Fitting a minibinder to oxidized purine nucleoside triphosphate hydrolase

How does a small helical protein hold on to a surface that water already suits? This site on oxidized purine nucleoside triphosphate hydrolase is rich in charged and polar side chains, and each one that gets covered needs compensation for the water it loses. Every structure here, and every gain or loss, is a computational estimate rather than a measurement.

The target: MVQLTIHATLCFIIHANRVLLLKKNPGLFGAGKWNAPGGKLQPKETAEHCATREVYEETGLEVQQLRKIGTLVFFKYNKRENPDWIAHVFLTKQFHGTIKESKEGILQWYPIDQPPLDEMWEDDRYWYNHAIEGRSFRGDFYFRGDFEKLVDHKDRASRARLTIK

The starting binder, 64 residues long: MKFSELSKEEQEKYIKALSLAAPYEEAHSVILKLYKEGEITEDEYQKYLQILDDINIAKEDAAQ

This is the structural model for those sequences.
Amino acid sequence: MVQLTIHATLCFIIHANRVLLLKKNPGLFGAGKWNAPGGKLQPKETAEHCATREVYEETGLEVQQLRKIGTLVFFKYNKRENPDWIAHVFLTKQFHGTIKESKEGILQWYPIDQPPLDEMWEDDRYWYNHAIEGRSFRGDFYFRGDFEKLVDHKDRASRARLTIK
Amino acid sequence: MKFSELSKEEQEKYIKALSLAAPYEEAHSVILKLYKEGEITEDEYQKYLQILDDINIAKEDAAQ
Repeated sequence: MVQLTIHATLCFIIHANRVLLLKKNPGLFGAGKWNAPGGKLQPKETAEHCATREVYEETGLEVQQLRKIGTLVFFKYNKRENPDWIAHVFLTKQFHGTIKESKEGILQWYPIDQPPLDEMWEDDRYWYNHAIEGRSFRGDFYFRGDFEKLVDHKDRASRARLTIK
Repeated sequence: MKFSELSKEEQEKYIKALSLAAPYEEAHSVILKLYKEGEITEDEYQKYLQILDDINIAKEDAAQ
């Protein structure tokens, strides 16, 4: 059986040393977990366009100057090949507009150094700081079951911190 | 000549050269476009994305 990889985006929006996160409503994938705004690529859509579109749909904000800061690759059912998800992670400090109520969940600004890790996906603790510190990164995360338990990971980031203007 | 007509070795050499020479965002856009246009398979996309990511991290470390 051919298994399709889901391509998705996450976009960290930084303002005044805070990051904007979305907690998914019950019934959605990731219900009850905080994550950066994002979603699945549409056919023929670039990752940057997807990130911009999903942020607007979920938050009402129009982001600009997106930087692709990292790549996350996720494997379910103890697989080591044929990933289930590839997430393209973006970072920006540039946006216009005001936050609108999201139909997908609750939006909240968190201090950049105090993310709600206990209410985020288990892998986030290994790569969140890379993203926020502006270090280009890649992470491969291996789960038991249908994202039930992280059992292994490989992550790496540049030693250089890049300034996000 | 279409990218898909290159041998796998030629494709990989091209991707490595692209990843070294271009800014990350430009290189990623090229690889993603090749995938969306059907010039490379999903397996090839995953491999070339890993090459790009690894080279980009190494480039940033070397610039220290």

Each step makes replacements in the current lead, initially this starting binder, and is judged against it.

What happens with E42H and I57V, both in the binder's third helix?

Prediction: The design ranks far worse and cannot be placed reliably. E42 hydrogen-bonds to target T5, while I57 rests against target S136, F137, R156 and S158. Removing the carboxylate or shortening the hydrophobic side chain could each be responsible.

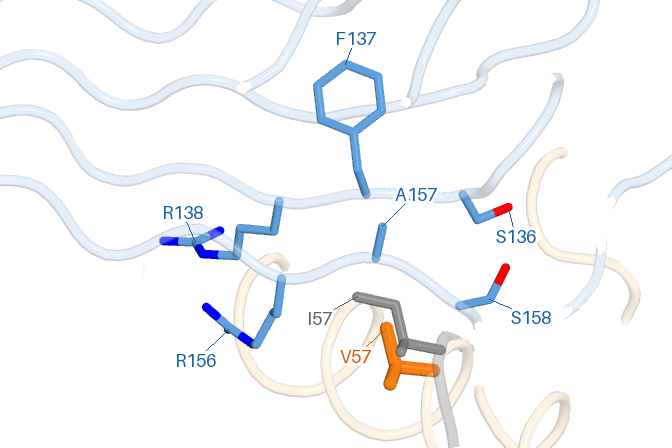
I57V near target S136, F137, R156 and S158, with the old side chain gray, the new one orange and target residues blue. The close-ups each come from a single predicted structure, whose polar contacts are dashed; the text follows the consensus of the predictions, so the two can differ.

What about a larger residue, I57Y, together with Q64M at the binder's tail?

Prediction: The modelled interaction gets much weaker, leaving no dependable pose. Tyrosine may be too bulky for isoleucine's niche, but Q64, which touches target A160, changes too, so the blame stays unassigned.

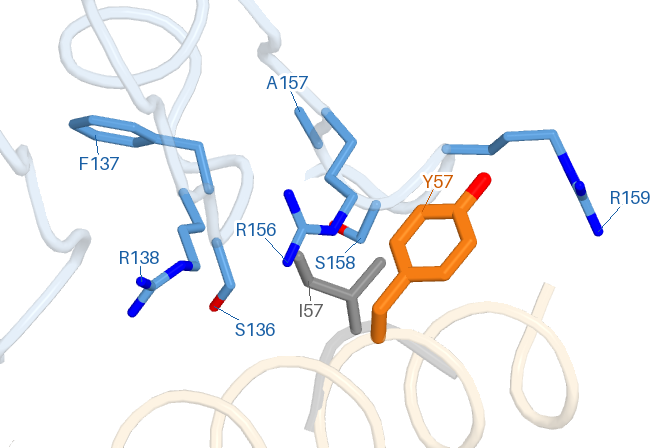
I57Y among target S136, F137, R156 and S158.

How does Y35F in the second helix fare with D61Q in the third?

Prediction: It ranks far worse, and its placement is uncertain. Y35 lies against target H7, and D61 forms a salt bridge with target R159 and a hydrogen bond to its backbone. The missing hydroxyl, the missing charge or both may matter.

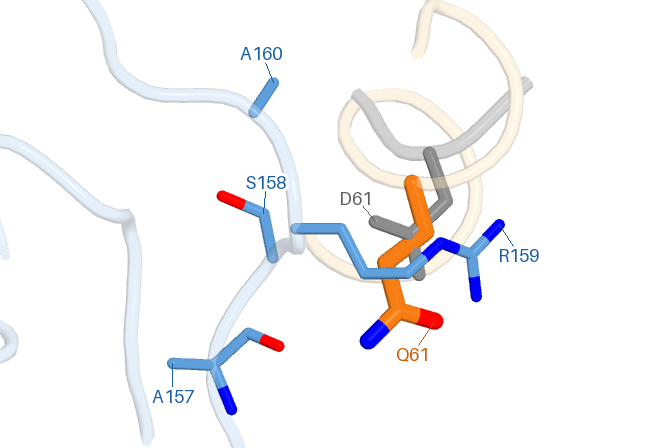
D61Q beside target S158, R159 and A160.

Suppose the second helix takes Y24Q alone. Which way does the ranking move?

Prediction: Sharply down, with no trustworthy complex. Y24 leans on target K68 and hydrogen-bonds to it. Glutamine can also form hydrogen bonds, so the ring's reach and broad surface are probably what it lacks.

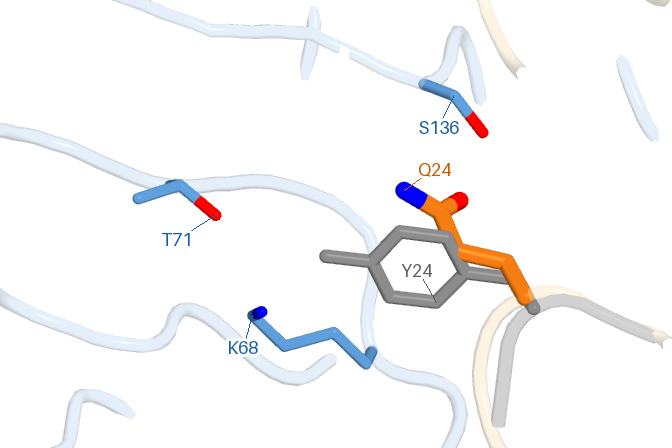
Y24Q with target K68, T71 and S136.

What comes of shortening two third-helix side chains through I57T and E60D?

Prediction: A much weaker modelled interaction, without a settled pose. Threonine brings a hydroxyl into isoleucine's packing site, while aspartate shortens a side chain that hydrogen-bonds to target S136 and S158. This step cannot separate their effects.

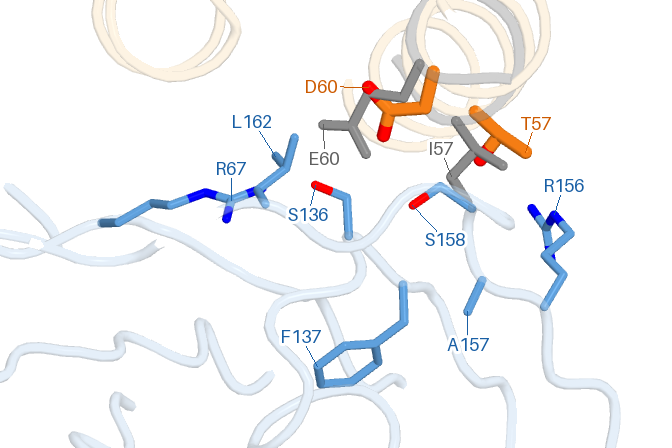
I57T and E60D near target S136, F137, S158 and L162.

And D54G, midway along that helix?

Prediction: The design ranks far worse and finds no convincing position. Glycine cannot supply D54's salt bridge to target R156, and it also tends to loosen helices. Either could explain the loss.

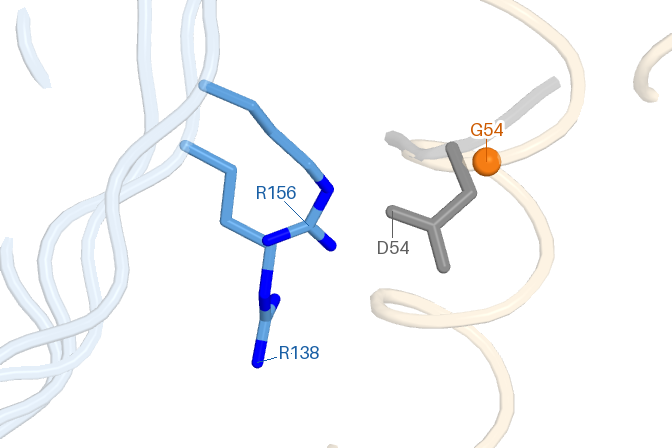
D54G facing target R138 and R156.

One turn earlier, what does Q50E do?

Prediction: The modelled interaction gets much stronger, and this design becomes the current lead. Glutamate keeps glutamine's packing against target R138 and adds a salt bridge to target R156, apparently outweighing the like charge of target D140 nearby. Elsewhere, binder E25 and E42 gain contacts with target K68 and H7, respectively, while binder Y35 leaves H7.

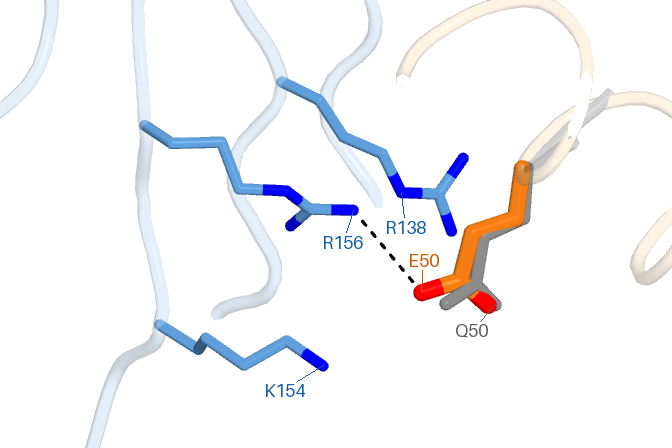
Q50E with target R138, K154 and R156.

With E50 carried forward, how do D53N and E60K in the same helix fare?

Prediction: They rank far worse, and the pose becomes unreliable. D53 hydrogen-bonds to target T71 and pairs with target R138, whereas E60 now only grazes the surface. Removing one negative charge and reversing another plausibly suits this arginine-rich region poorly.

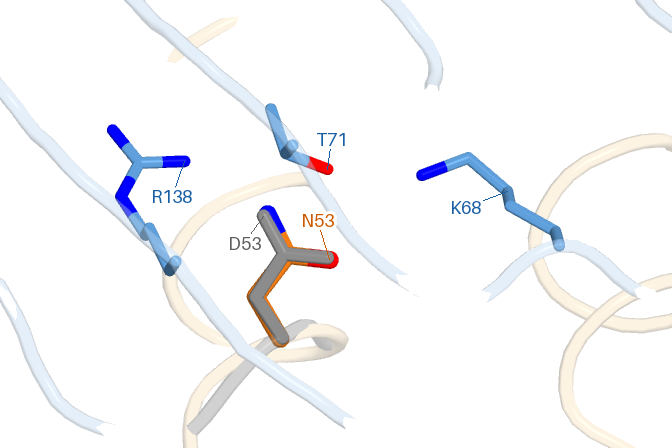
D53N near target K68, T71 and R138.

What does E60D do by itself?

Prediction: The modelled interaction gets much weaker. The local contacts do not explain why, since aspartate trades glutamate's glancing approach for a hydrogen bond to target S136 and packing against target L162. The cost may lie farther off, where binder E25 loses target R67 and K68 and approaches the like charge of target E48.

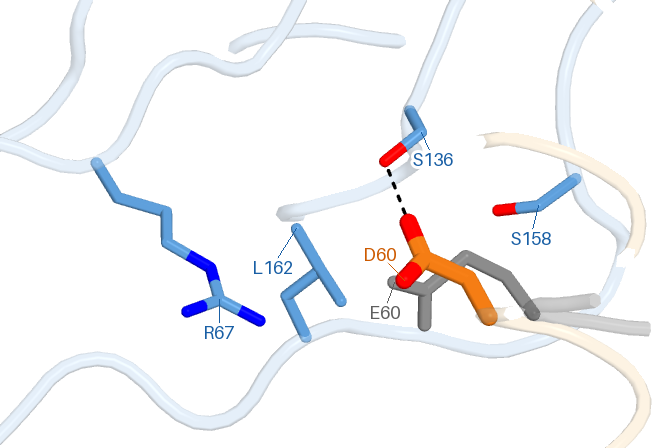
E60D with target S136, S158 and L162.

Staying in the third helix, what follows from Q46S with D54Q?

Prediction: A far worse ranking. Serine still touches target P83 but gives up glutamine's hydrogen bond to target T5 and its contact with target I86. Q54 loses the salt bridge to target R156, and binder E25 again disengages. Any of these could contribute.

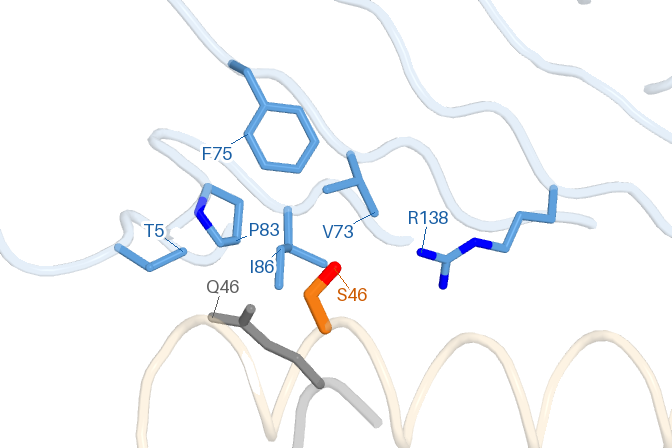
Q46S near target T5, P83 and I86.

How does the second helix respond to H28L?

Prediction: The design ranks worse. Histidine sits against target K68 and H88, while leucine reaches only K68. Polar links to target R67, H7 and T5 also disappear elsewhere, suggesting a shifted fit.

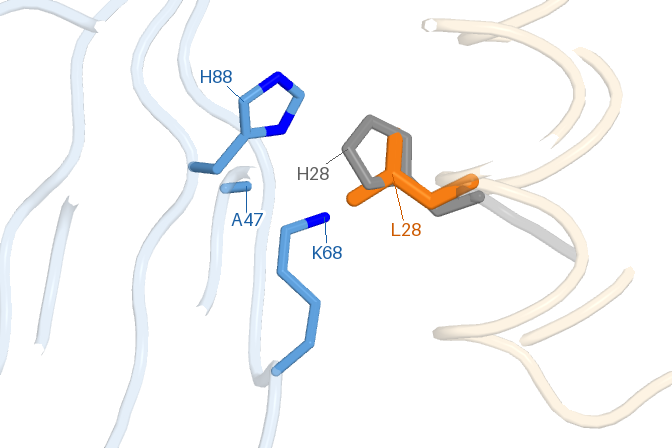
H28L beside target A47, K68 and H88.

Near the end of the third helix, what is the effect of D61S?

Prediction: The modelled interaction is much weaker, with no credible docking. D61 nestles against target S158 and R159 and hydrogen-bonds to the latter's backbone. Serine probably lacks the reach and charge to substitute.

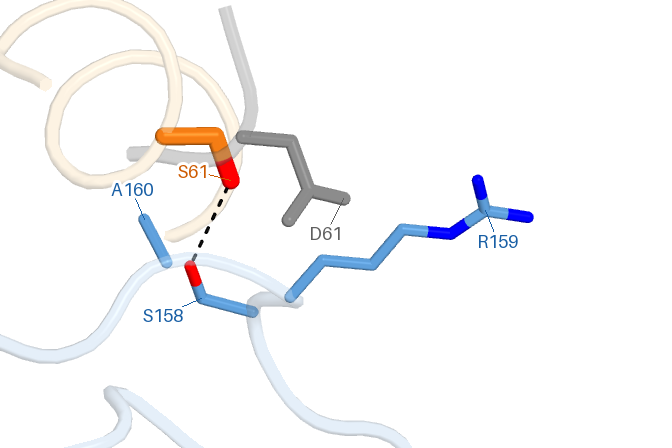
D61S with target S158, R159 and A160.

What if position 50 takes a short amide, E50N?

Prediction: It ranks far worse, and the binder's position is unresolved. Asparagine cannot form the salt bridge to target R156 and may fall short of target R138. Since glutamine also trails glutamate here, charge looks important.

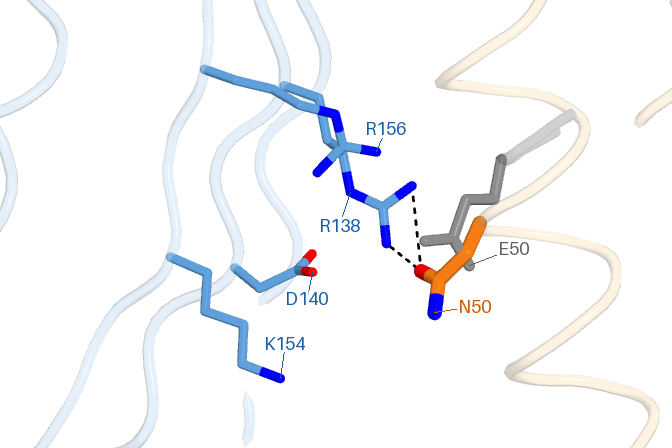
E50N among target R138, D140, K154 and R156.

Back in the second helix, what does K36Q bring?

Prediction: A much stronger modelled interaction, making this the current lead. Lysine merely skims the target loop from L41 to E45. Glutamine settles against target K44 and hydrogen-bonds to the backbone of target E45, while binder L32 meets target L41. Shedding a positive charge beside the target's lysine may permit the closer approach.

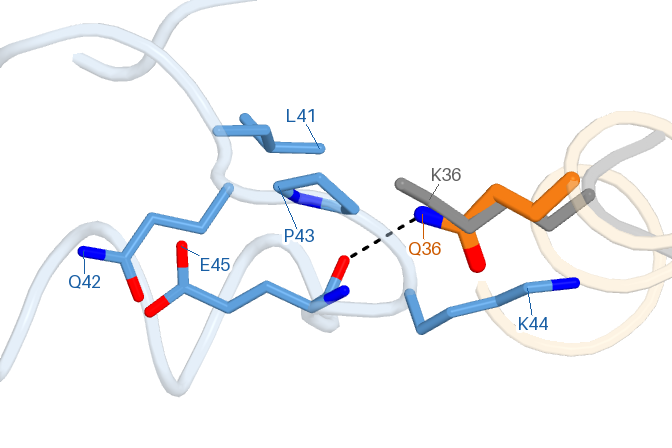
K36Q along target L41, K44 and E45.

With Q36 in place, how does H28L fare?

Prediction: It ranks worse here too. This time leucine retains contact with both target K68 and H88, so losing H88 cannot be the whole explanation. Histidine's flat, polar ring may simply fit better.

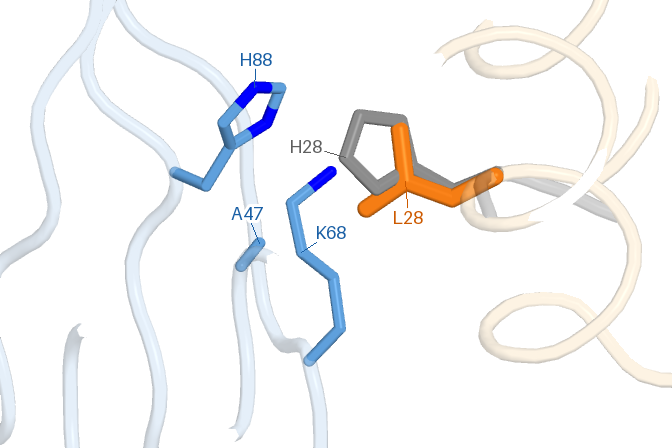
H28L with target A47, K68 and H88.

What about a larger ring there, H28Y, paired with E42N in the third helix?

Prediction: The modelled interaction gets weaker. Both new residues keep the old partners, with tyrosine adding target A47 and asparagine adding target T5. However, binder Y24 and E25 lose polar contacts, and binder D43 nears the like charge of target E81. Those costs may outweigh the additions.

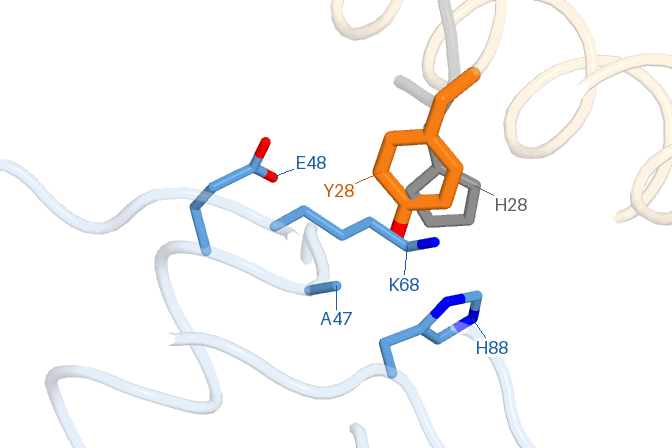
H28Y near target A47, E48, K68 and H88.

What happens when E25N in the second helix accompanies E60D in the third?

Prediction: The pair ranks better and becomes the current lead. N25 still rests on target K68 but exchanges glutamate's links to target R67 and the K68 backbone for a hydrogen bond to target E48. Where E60 hardly made contact, D60 hydrogen-bonds to target S136 and S158 and forms a salt bridge with target R161. Perhaps neutral N25 relieves the repulsion seen with E60D alone, although E25N is never tested separately and Q36 has arrived since.

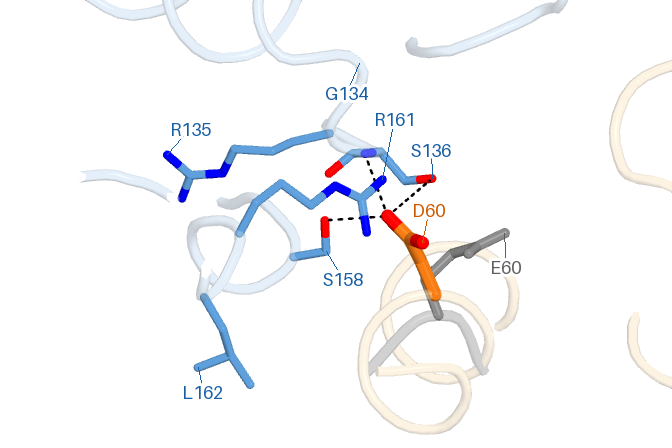
E60D among target S136, S158, R161 and L162.

This design is the best overall, carrying E25N, K36Q, Q50E and E60D and ranking far better than the start: MKFSELSKEEQEKYIKALSLAAPYNEAHSVILKLYQEGEITEDEYQKYLEILDDINIAKDDAAQ

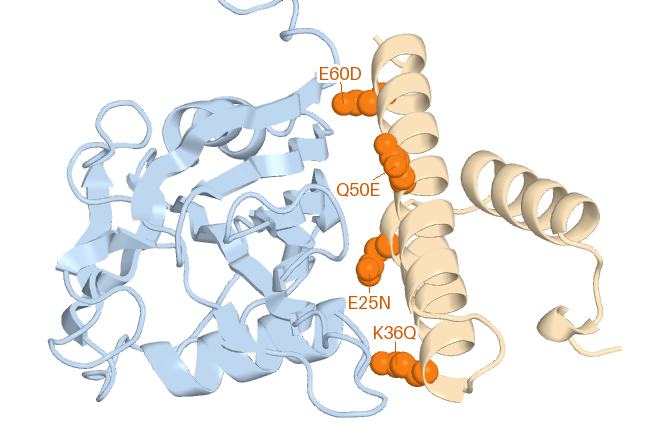
The whole complex, with the target pale blue, the binder pale orange and side chains that differ from the start as orange spheres.

So what does this target want? The predictions favor an acidic third helix facing its arginines: binder E50 and D54 at target R156, D53 at target R138, and D61 at target R159. Hydrophobic packing accompanies those charges, with binder L49 against target I86 and H88 and binder I57 against target F137, although L49 is never varied and I57 never alone.

On the binder's second helix, they favor tyrosine at 24, histidine at 28 and a neutral amide at 36 that reaches the target's loop backbone. Aspartate at 60 is favored only in the design that also has N25 and Q36. They argue against stripping the acids from binder positions 50, 54 and 61, trading the rings at 24 and 28 for non-aromatic side chains, and accepting a new local contact without checking what it costs across the rest of the interface.